Biochemist: A tryptophan stands out amid the charged side chains of this site on bacterial (d)CMP kinase.

The target sequence: MHPIITISGTPGSGKSTIAKALVEKYNAKRVYAGGMWRQMAKDRGLTLIELQEAMANNPQVDIEVDKKASQEAYKLAKDNIVIAEGRVLYHFIPESIKLFIKVDTEEGAKRIWLSLQKEENKTKRNEANVSSLKELIEKTKERKASNIARYTKFYNTDHTDESHYDFVLDTTRINAEQATQKVIDFIDKKLK

The starting minibinder, 64 residues long: MEEIIKKFFPGKDEDKAIFIVSEVIQDIEDDGNPTPETLKKLLSFSGLSKEEAEEFIELVIDYL

How are its mutants judged?

Structural biologist: Every structure and binding verdict is computed, not measured. Each mutant is compared with the parent, the best design so far, and only an improvement replaces it.

Biochemist: Binder D62 forms a salt bridge with target R38. Does D62E weaken or strengthen binding?

Structural biologist: Neither; predicted binding is steady. The glutamate only grazes target K20 and R38, suggesting that this bridge is dispensable.

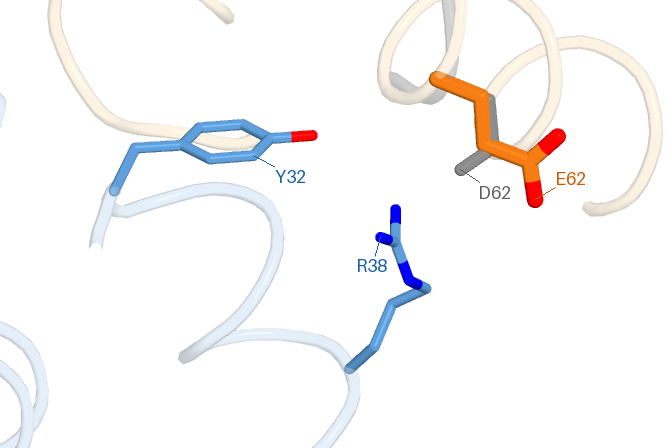
D62E near target Y32 and R38, with the old side chain gray, the new one orange and target residues blue. Here and below, any dashes link polar atoms that lie close in one sampled model; only those that persist from model to model count as bonds in the text.

Biochemist: V21, in the binder's second helix, rests against target L116. Does V21R compromise binding?

Structural biologist: Yes, in the prediction. Arginine still reaches L116, but binder E2 and E14 lose contacts with target K118. A long, positive side chain may disturb this patch.

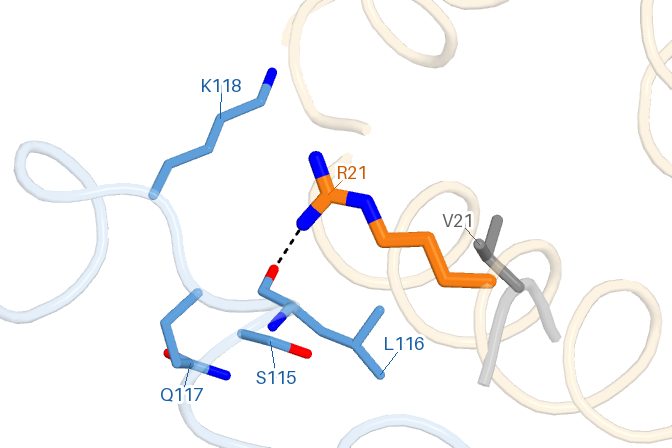
V21R with target S115 through K118.

Biochemist: At that same contact, is binding lower or higher after V21N?

Structural biologist: Essentially the same, as modelled. Asparagine stays against target L116, so a compact polar group seems tolerable.

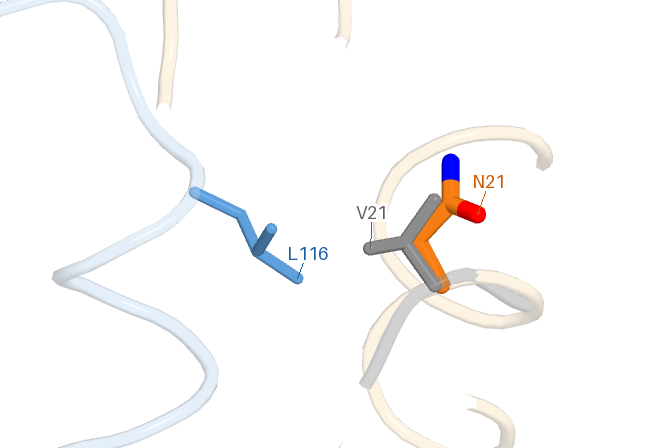
V21N beside target L116.

Biochemist: Binder M1 touches target L116, D15 meets A128 and N129, and loop residue G32 skims A33, G34 and W37. Would you expect M1R+D15Q+G32W to help?

Structural biologist: No, it should hinder engagement. The tryptophan settles on target A33 and G34, but binder D30 loses its bridge to target R143, and R1 scarcely reaches L116. Loop crowding is one possible cause.

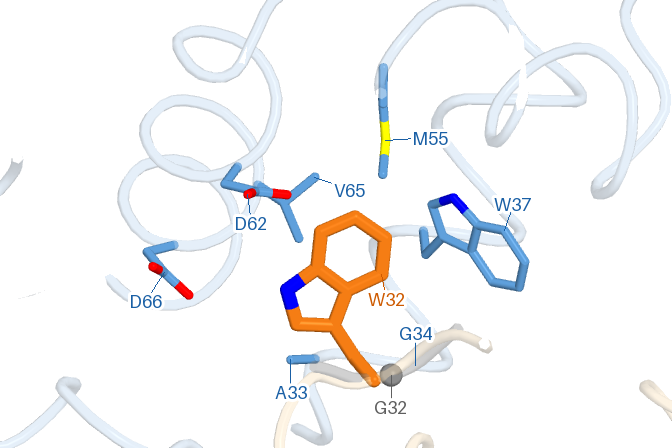
G32W among target A33, G34 and W37.

Biochemist: Binder L43 has no lasting target contact, while I61 leans on target R38. Is the binder improved by L43M+I61M?

Structural biologist: It appears not; the prediction hardly moves. Binder M61 adds target L48, apparently to little benefit.

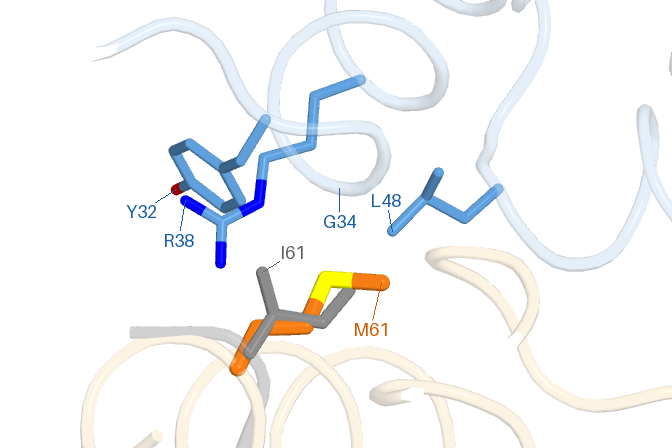
I61M with target R38 and L48.

Biochemist: Binder D31 bridges target R87 and R150 but sits near the target's negative D62. Binder E54 hydrogen-bonds to the backbone of target L48 and I49. Would D31M+E54I lose grip?

Structural biologist: No, its predicted grip stays the same. Those polar contacts vanish, while isoleucine lies against target T47 and I49. Relief from repulsion may offset the losses.

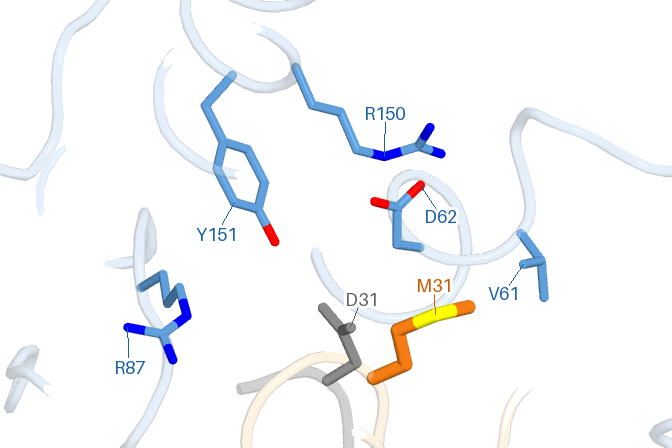
D31M near target D62, R87 and R150.

Biochemist: Binder L39, in the third helix, touches target I49. Paired with that same aspartate, does D31R+L39M weaken or strengthen binding?

Structural biologist: It strengthens predicted binding and becomes the parent. Binder R31 forms a salt bridge with target D62, and M39 adds target Q52. Turning repulsion into attraction probably helps, though neither mutation is isolated.

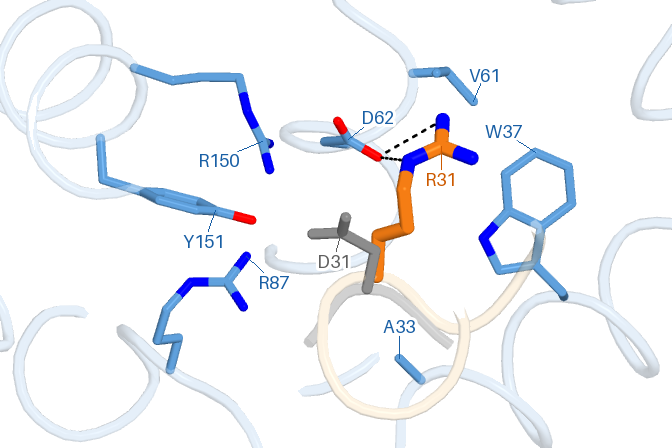
D31R with target W37, D62 and R87.

Biochemist: Binder E23 pairs with target R143, and binder K50 with target E53. Does E23D+K50R compromise binding?

Structural biologist: No, it is predicted to match the parent. Both charges and both bridges survive, which likely explains the tie.

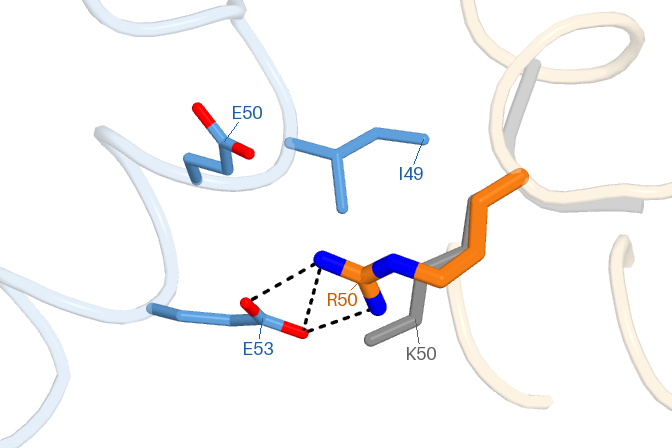
K50R near target I49, E50 and E53.

Biochemist: Binder M39 lies against target I49 and Q52. Is binding lower or higher after M39I?

Structural biologist: Higher, by prediction, so isoleucine carries forward. Its partners are unchanged, but binder R31 gains a hydrogen bond to target Q52, and N33 one to the backbone of target L48. The stiffer, branched side chain may settle the neighbouring loop.

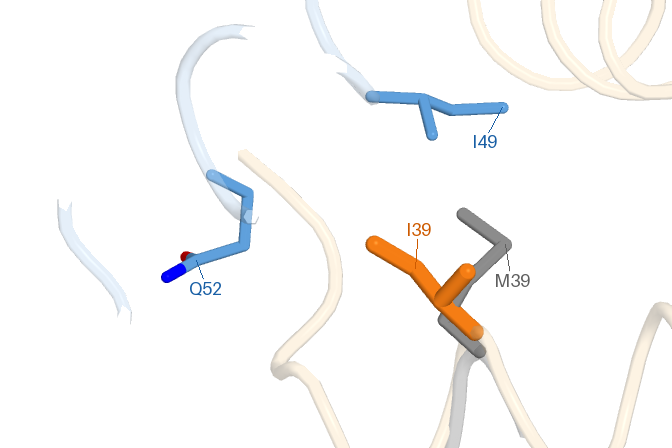
M39I beside target I49 and Q52.

Biochemist: Binder R31 holds target W37, Q52 and D62; P34 brushes Q52; E58 contacts R38 and L48. Would you expect R31K+P34K+E58D to help?

Structural biologist: No, it should hinder engagement severely. Binder K31 still bridges target D62, but loses the W37 and Q52 hydrogen bonds and approaches positive R150. Binder K34 finds no steady partner, and D58 falls short of target L48. Removing proline might also loosen the loop.

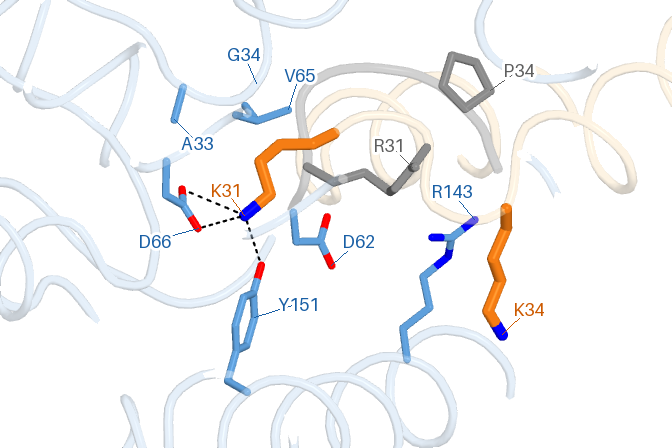
R31K+P34K with target D62, D66 and R143.

Biochemist: In the fourth helix, binder E54 bonds to the backbone of target L48 and I49, and binder D62 bridges target R38. Is the binder improved by E54M+D62H?

Structural biologist: It appears not; predicted binding worsens greatly. Methionine packs there without hydrogen bonds, and histidine disengages. Each position tolerates another substitution, so losing both polar anchors together may be the problem.

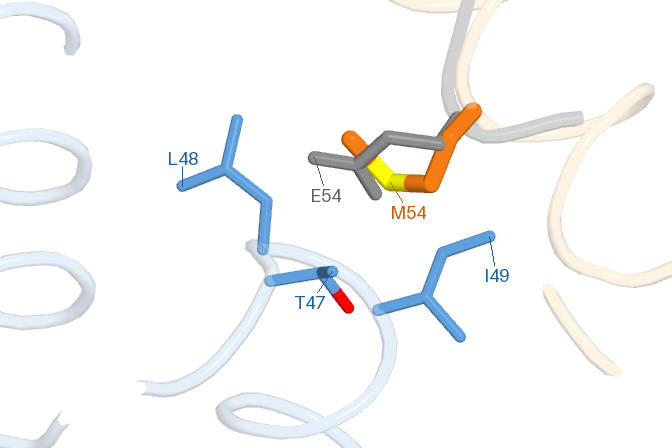
E54M against target T47, L48 and I49.

Biochemist: Binder K6 sits near the like-charged target K118, P36 touches Q52, and K50 bridges E53. Would K6E+P36L+K50R lose grip?

Structural biologist: No, its predicted grip tightens, making it the parent. Binder E6 bridges target K118, L36 covers target E53 and A56, and R50 keeps its bridge. Charge reversal and added packing seem the likelier contributors, since K50R also appears in a neutral mutant.

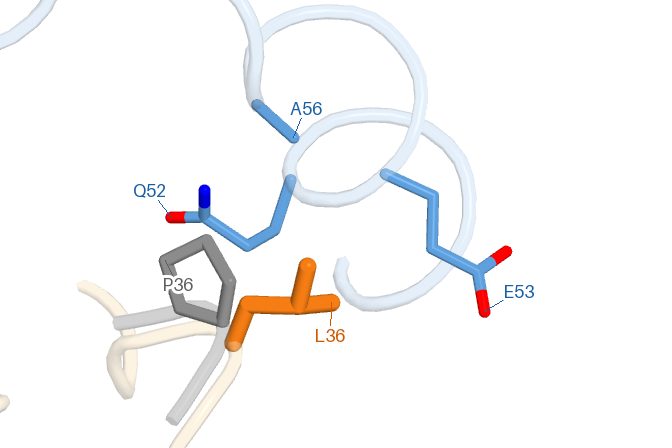
P36L with target Q52, E53 and A56.

Biochemist: Binder I25 nestles against target I112 and L116, E29 bonds to the backbone of G12, and P34 brushes Q52. Does I25T+E29R+P34E weaken or strengthen binding?

Structural biologist: It sharply weakens modelled binding. Binder T25 and E34 lack stable contacts, and R29 bonds to target S16 but faces positive K15. Binder Q26 also loses hydrogen bonds to target T140 and R143. Lost hydrophobic packing and repulsion plausibly combine.

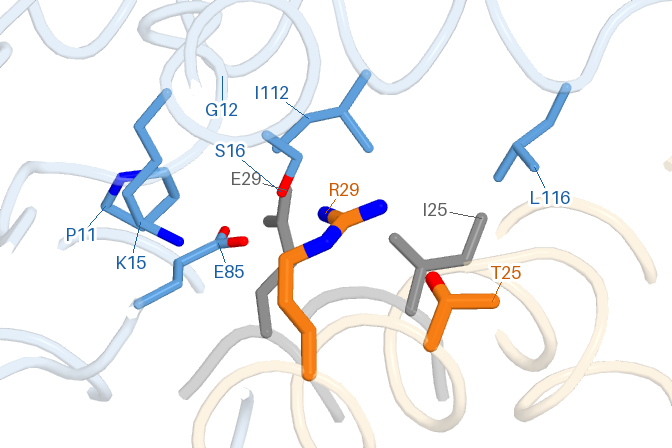
I25T+E29R near target G12, K15, I112 and L116.

Biochemist: Binder E14 and D15 bridge target R125, while V21 touches L116. Does E14I+D15E+V21I compromise binding?

Structural biologist: No, computed binding matches the parent's. Both bridges go, but binder E15 bonds to target S132 and I21 retains L116. The bridges may be replaceable.

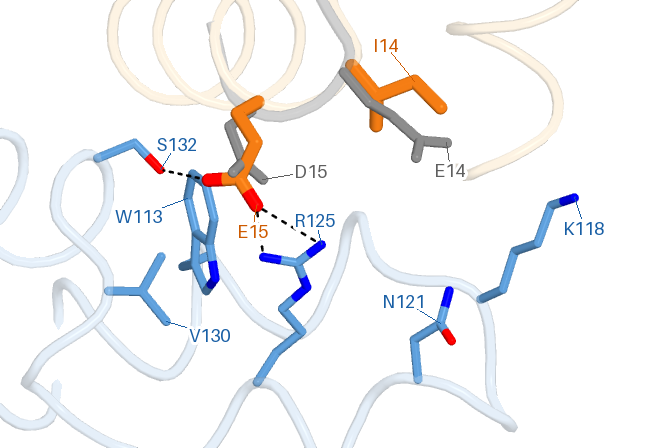
E14I+D15E with target W113, R125 and S132.

Biochemist: Binder loop residue N33 touches target W37 and L48, bonding to the latter's backbone. Is binding lower or higher after N33H?

Structural biologist: Much lower, as predicted. Histidine keeps those contacts and adds target Q52, so its own contacts don't explain the drop. However, binder R31 loses its Q52 hydrogen bond and nears target R150; the ring may displace it.

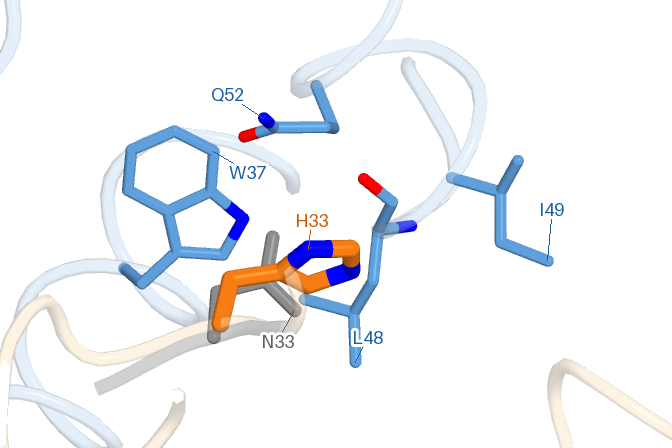
N33H among target W37, L48 and Q52.

Biochemist: Binder E2 touches target K118 near negative E119, D15 contacts W113 and R125, and E37 grazes K139. Would you expect E2H+D15Y+E37Q to help?

Structural biologist: No, modelled engagement seems unaffected. Histidine bonds to the backbone of target L116, tyrosine trades target R125 for N126, A128 and N129, and glutamine stays unengaged. Extra contacts here apparently add little.

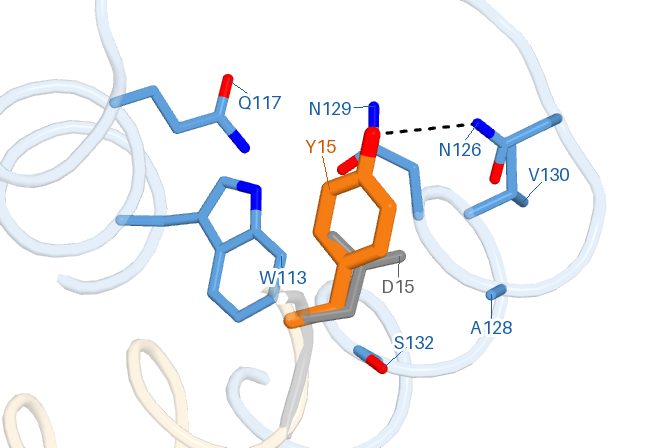
D15Y with target W113, N126, A128 and N129.

Biochemist: Binder E54 hydrogen-bonds to target T47, L48 and I49, and the backbone of L64 to target K20 and R30. Is the binder improved by E54Y+L64I?

Structural biologist: It appears not; predicted binding worsens. Tyrosine rests on target T47 and L48 without those bonds, and binder I64 loses target R30. Since E54I is tolerated in another mutant, ring bulk or the terminal change may matter.

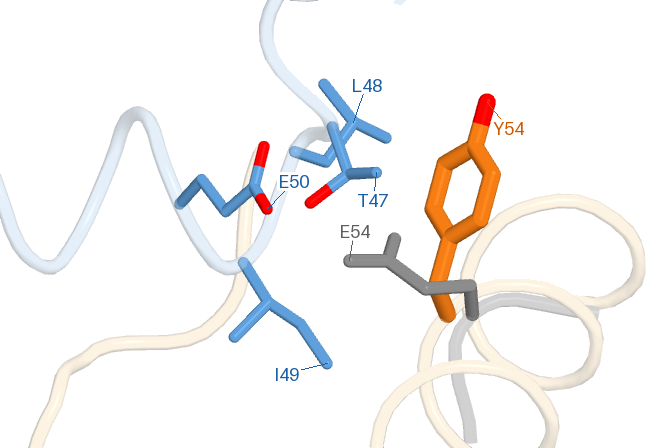
E54Y beside target T47 through E50.

Biochemist: Which design comes out best?

Structural biologist: The one carrying K6E+D31R+P36L+L39I+K50R, predicted to bind far better than the start, with a confidently modelled interface.

Its sequence: MEEIIEKFFPGKDEDKAIFIVSEVIQDIEDRGNPTLETIKKLLSFSGLSREEAEEFIELVIDYL

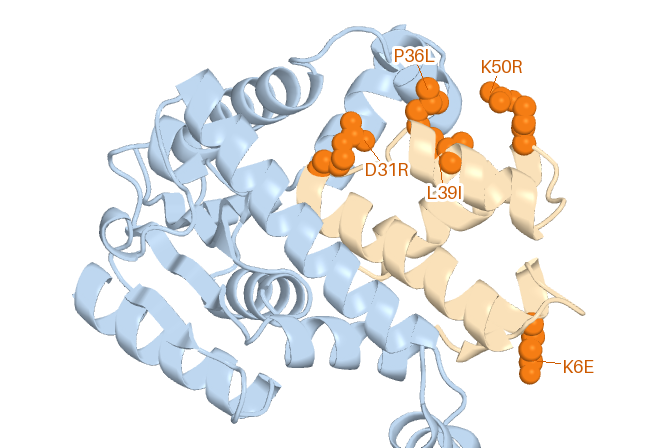
The final complex, with the target pale blue, the binder pale orange and side chains that differ from the start as orange spheres.

Biochemist: So what does this target want?

Structural biologist: The predictions favor a second helix that lays hydrophobic I18, F19 and I25 against target I112, W113, L116 and L136, with Q26, D27 and D30 addressing target R143. They favor arginine at binder 31 opposite target D62, asparagine at 33 beside target W37, and isoleucine at 39 against target I49. An acid at 6 facing target K118 and leucine at 36 look useful, though their effects aren't separated. Glutamate at 54 suits the target backbone at L48 and I49.

They disfavor arginine at binder 21 and histidine at 33. With less certainty, because the mutations come in groups, they argue against bulk at 32, a small polar residue at 25, positive charge at 29, and removing the acids at 54 and 62 together.